Side-chain chemistry at a minibinder interface with FabZ

A site built from both strand and helix asks a binder to satisfy backbone hydrogen bonds while fitting around side chains of differing size and charge. Such a site, mixing nonpolar and polar residues, occurs on the 3-hydroxyacyl-[acyl-carrier-protein] dehydratase FabZ from Planctomycetota. All structures and binding effects here are model predictions, and experiments might show otherwise.

Target sequence: MATETQMRFRQLDRILEIKPGESIRATLTVHGNEDYLRDHFPLFKVMPGVLMLEALFQASCWLIRSTDKFRHSLLTLKEARNVKFADFMEPGQSLVIHAEILKSDDATVTIKAAGTKGDVVAVSARLIISRSSLADKDPDLAALDEFMKESMRKELNKLVHQD

Starting 84-residue minibinder: RKVTLTIRRRRIDTGEEGTETSILVLEPDTDLPIELLEIAFALAAEMKELGEAYEFEIILDDNGFQRTMRLTAFADGRFLFKID

Predicted structure:
């Protein structure tokens, strides 16, 4: 099961704006020295596409976390619908990500997300993201659960104030 | 590590089916859900190139520990998936 901690560690460059309960805007730039990762996956040469979907997921997670005031330690991508991939990212190009909450219930959040390269929509998807906490599965993990939440708050501050 | 990849596919317009099995050599710390996503993007790109639409079941088996994705990929390059 894909979770935020199980996605690739390619981080967003920064968050431009968060409107809790509503939307987020963020950026990601592809750097020029990432080709050695492709050498580790010789059968699958679509790293830019996976990177873009991962970026949509990460931005969506920050929106959900800020909306929930970090109540949940685990966010998992359960399903993606209508995934459209119109272009590849080249080194030096930047993706501007917009994600917005379409609906939310106790267990899941549905997000409409897109990434643009200049004026072109390079990737879009509707993401269904589940939320839970380590303590829900094992009460003995409550302290770890709180440590993870605090770590995520610090990371969000870096992304918002990073220039 | 060695992981067994099974891809079952069914062509949407004809119902034609196929199954392929292969061995992937992955880095020891490779996350199986991420590998499934990489395979999904590759299959979706192939369907766009061929102008064909398929339903896929993609199974990674790491010595009995399985992760599975159901993927539908369309002729225009659009796709959807669910990870079990």

Each variant is made from, and compared with, the best design so far, called the parent sequence. Changes always refer to binder residues.

In L5T+F81Y, the original L5 makes no steady target contact, whereas F81, on the binder's fifth strand, rests against target L53, L77 and A80 and shares a backbone hydrogen bond with A80. Under these changes, predicted affinity drops sharply, and no reliable bound arrangement emerges. A hydroxyl may be costly in this nonpolar patch, although T5 could also disturb the binder's first strand.

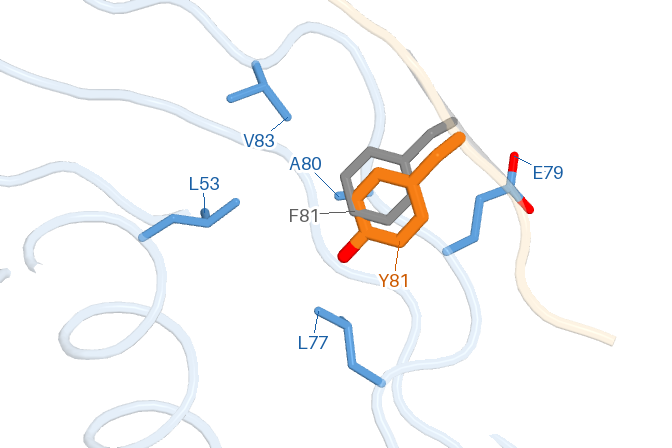
F81Y near target L53, L77 and A80, with the old side chain gray, the new orange and target residues blue. Only one of the repeated predictions is pictured each time, with dashes for its possible hydrogen bonds; only those that persist from model to model count as bonds in the text.

F41I+F79D alters F41, which reaches from the binder's first helix to target V46, G49, V50, L53 and F85, and F79, which touches target V83 and pairs with its backbone. In this variant, the modelled hold is much weaker. The binder cannot be placed with confidence, plausibly because two rings give way to a smaller side chain and a charge, whose effects cannot be separated.

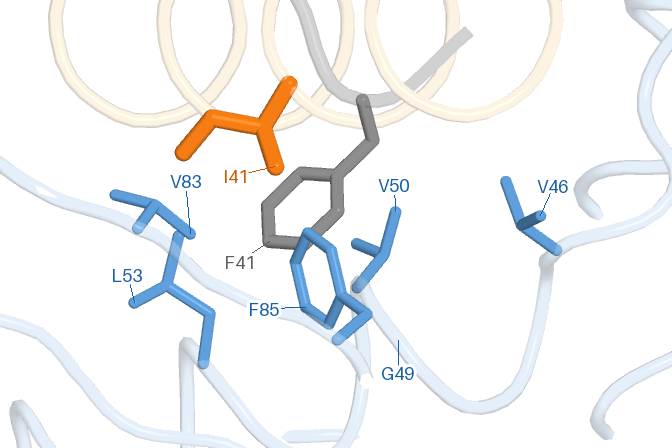
F41I near target V50, L53 and F85.

F41R changes only the helical ring facing target V50, L53 and F85. What it does to predicted binding is weaken it greatly, leaving no dependable complex. Charged arginine probably suits this hydrophobic surface poorly.

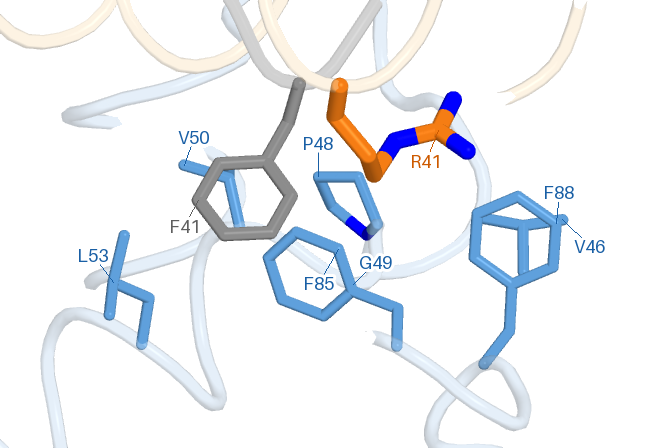
F41R near target V46, V50, L53 and F85.

R67D reverses a charge on the binder's fourth strand, where R67 has no lasting target contact. No net effect on binding is predicted. The binder shifts, with F79 gaining target F85 and E38 losing target V50, but D67 remains unengaged, which may explain the indifference.

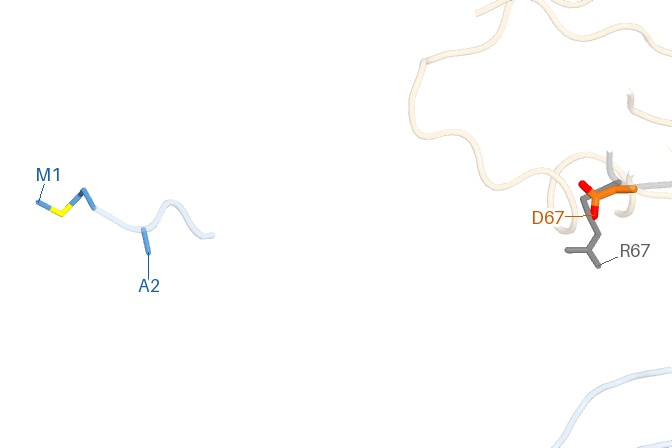
R67D near target M1 and A2.

A42M+F81V enlarges a helical alanine touching target F44 and shrinks the ring facing target L53, L77 and A80. Under this pair, computed affinity falls steeply, and the binder's placement becomes uncertain. Valine may be too short to fill the ring's space, though methionine could contribute.

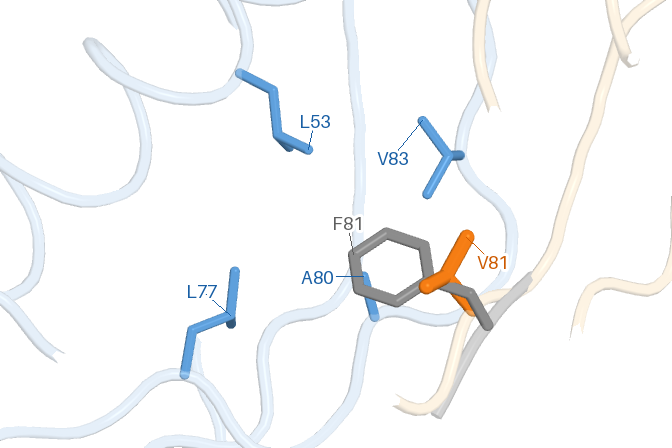
F81V, overlaid on the parent's pose, near target L53, L77 and A80.

A42W puts a large ring at that same alanine beside target F44. The variant's predicted hold is essentially unchanged. The binder repositions and W42 meets target V46, suggesting room for bulk but little reward for it.

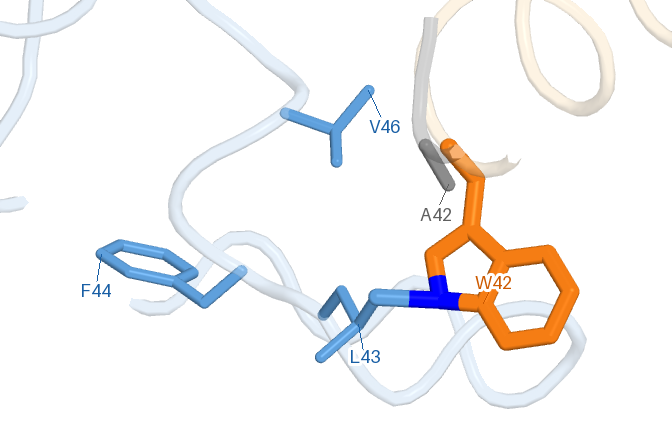
A42W near target L43, F44 and V46.

R78E reverses a fifth-strand charge lying against target N82 and K84. Its predicted effect is to strengthen binding greatly. E78 keeps both contacts and hydrogen-bonds to N82, while binder L80 now touches target R81. Replacing repulsion from K84 with attraction is a likely reason. This variant becomes the parent sequence.

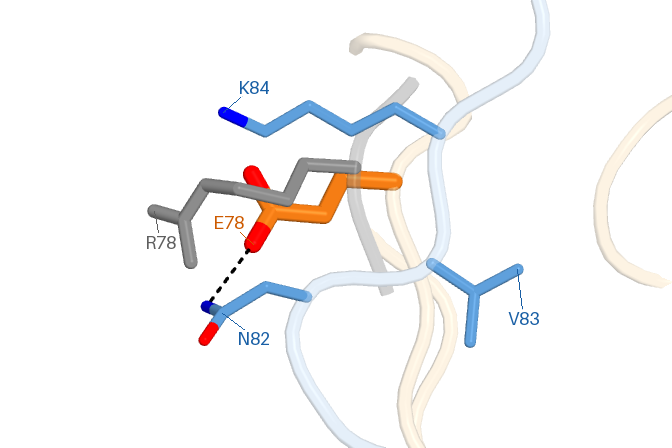
R78E near target N82, V83 and K84.

E38F replaces a first-helix glutamate that sits against target M47 and V50. What follows for modelled binding is no net effect. F38 touches the same residues, and binder R67 picks up target A2. The contacts do not explain why a nonpolar ring brings no advantage.

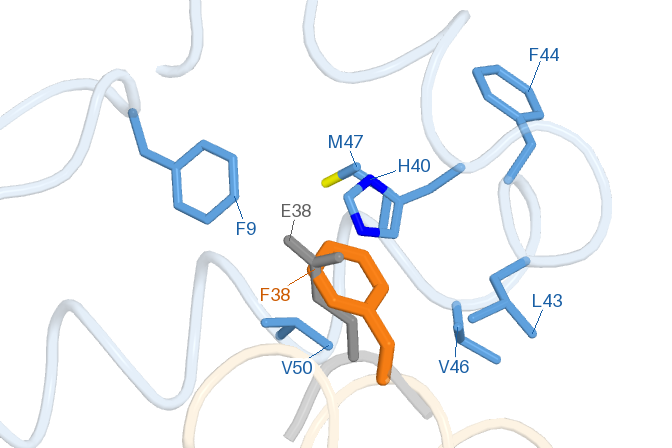
E38F near target H40, M47 and V50.

F81H places an imidazole where phenylalanine meets target L53, L77 and A80. Under this change, predicted affinity goes far down, with no well-defined complex. This isolates position 81 and, alongside the tyrosine and valine variants, suggests that both size and nonpolar character matter.

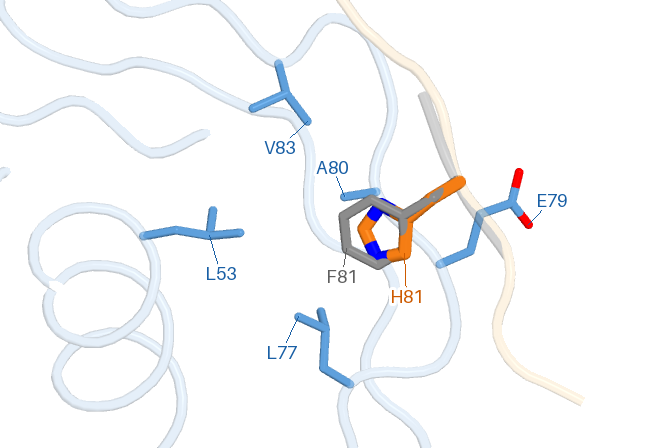
F81H, overlaid on the parent's pose, near target L53, L77 and A80.

L24F+A42D alters a second-strand leucine without steady target contact and an alanine now grazing target L43 and V46. In this variant, the computed hold is weaker. Neither new residue engages the target. The binder shifts, bringing I34 against target V50 and E54 and its E35 against target L51, but binder F41 loses target G49, and both F41 and F81 lose target L53. Those losses may explain the decline, and either change could cause them.

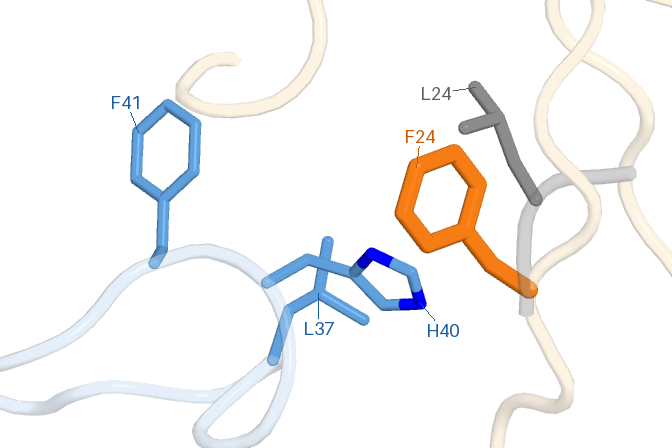
L24F shown with target L37, H40 and F41.

E35W+F79W introduces tryptophan at helical E35, which brushes target F44, and at F79, which pairs with the backbone of target V83 and touches V83 and F85. The pair is predicted to weaken binding severely. No trustworthy placement results; crowding at the paired strands is possible, but neither change is tested alone.

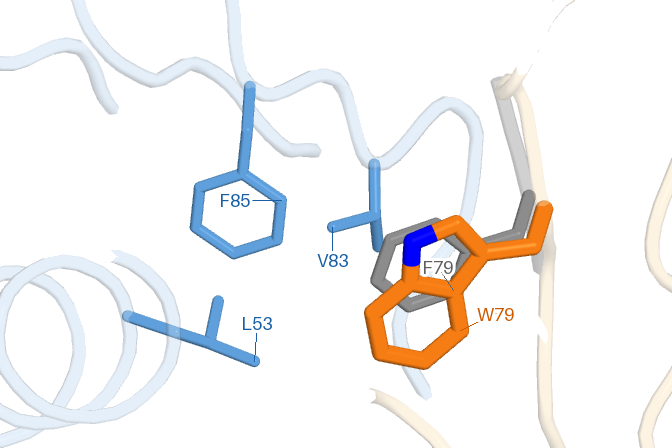
F79W near target L53, V83 and F85.

E38V+A45E changes the helix where E38 meets target M47 and V50 and A45 skims target V46. Neither enhancement nor impairment is evident in the prediction. V38 instead contacts the target's F41, and E45 reaches target K45, so gains and losses may roughly cancel.

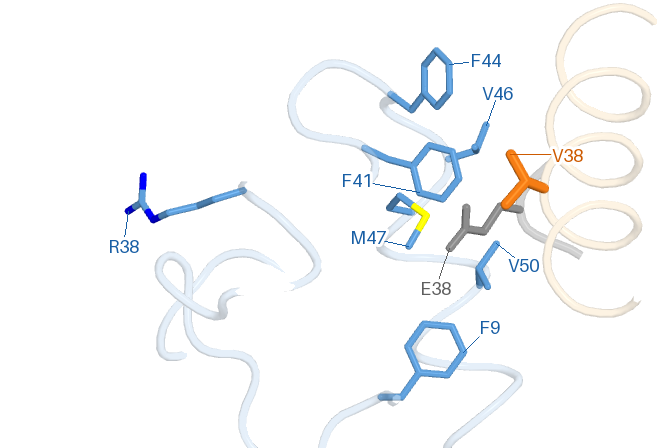
E38V near target F41, M47 and V50.

L80N replaces a fifth-strand leucine lying against target R81. Under L80N, predicted affinity goes up. The binder shifts, and N80 retains R81 while hydrogen-bonding to the backbone of target N82. An amide probably suits these polar surroundings better than a hydrocarbon. L80N joins R78E in the parent sequence.

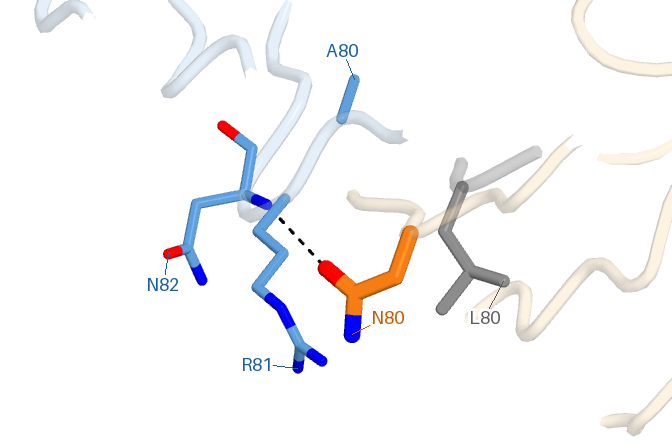
L80N near target A80, R81 and N82.

E38D shortens a glutamate that, in this parent, hydrogen-bonds to target H40 and touches V50. The variant's modelled hold is about the same. D38 loses the bond and only grazes V50, implying that these interactions contribute little.

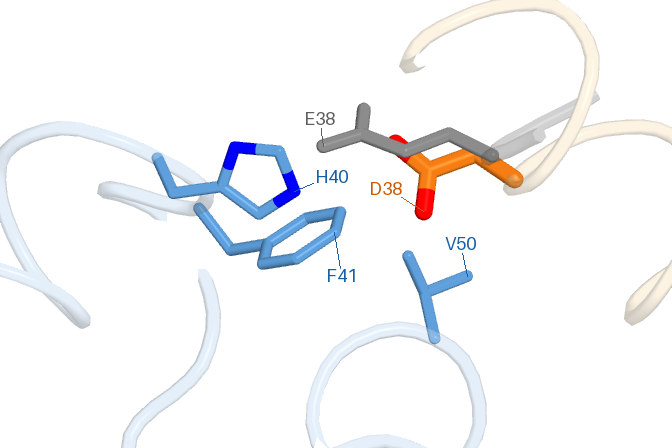
E38D near target H40, F41 and V50.

I34L+E38Y alters helical I34, in faint contact with target V50 and E54, and the glutamate beside target H40 and V50. The changes leave predicted binding much as it is. L34 remains marginal, perhaps lacking reach, while Y38 lies against target M47 and V50, as phenylalanine does without benefit.

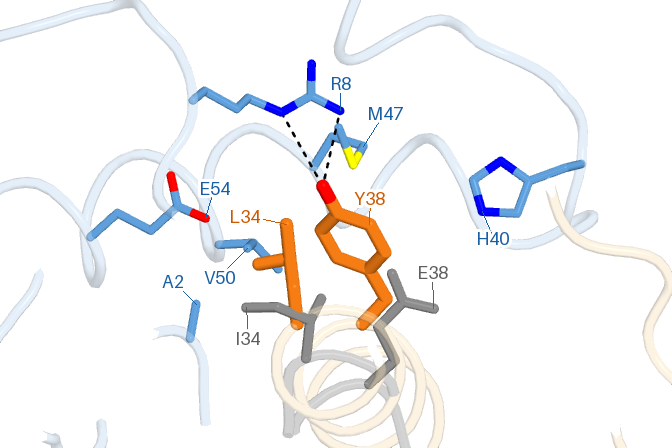
E38Y and I34L near target H40, M47, V50 and E54.

I34F+I83Y replaces the isoleucine skimming target V50 and E54 and a fifth-strand isoleucine whose backbone bonds to target K78. What follows for predicted binding is enhancement. F34 settles against target V50, L51 and E54, Y83 keeps the backbone bond and adds packing against K78, and binder L37 gains target L53. The larger rings probably cover more surface, though neither can be credited alone. Both changes are kept.

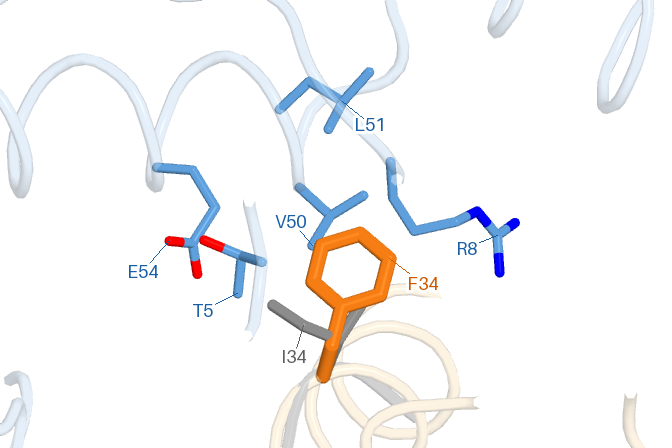
I34F near target V50, L51 and E54.

The best design overall is I34F+R78E+L80N+I83Y, which has a confidently modelled interface and is predicted to bind far better than the starting design.

Final sequence: RKVTLTIRRRRIDTGEEGTETSILVLEPDTDLPFELLEIAFALAAEMKELGEAYEFEIILDDNGFQRTMRLTAFADGEFNFKYD

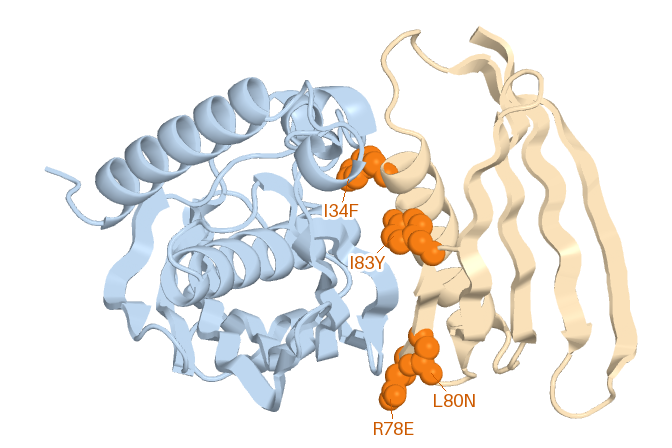
The final complex, with the target pale blue, the binder pale orange and side chains differing from the start as orange spheres.

The predictions favor a binder that pairs its fifth strand with the backbone of target K78, A80 and V83 and lays its first helix over target V50 and L53. Phenylalanines at binder positions 41 and 81 appear to carry the hydrophobic core, with less direct evidence for F79. On the strand's polar face, the models prefer glutamate at 78, beside target N82 and K84, and a hydrogen-bonding asparagine at 80. Aromatic residues at 34 and 83 are favored as a pair, while position 38 tolerates varied chemistry without gain. The changes to avoid are arginine at 41 or 78, smaller or more polar residues at 81 and, more tentatively, aspartate at 42 and aspartate or tryptophan at 79.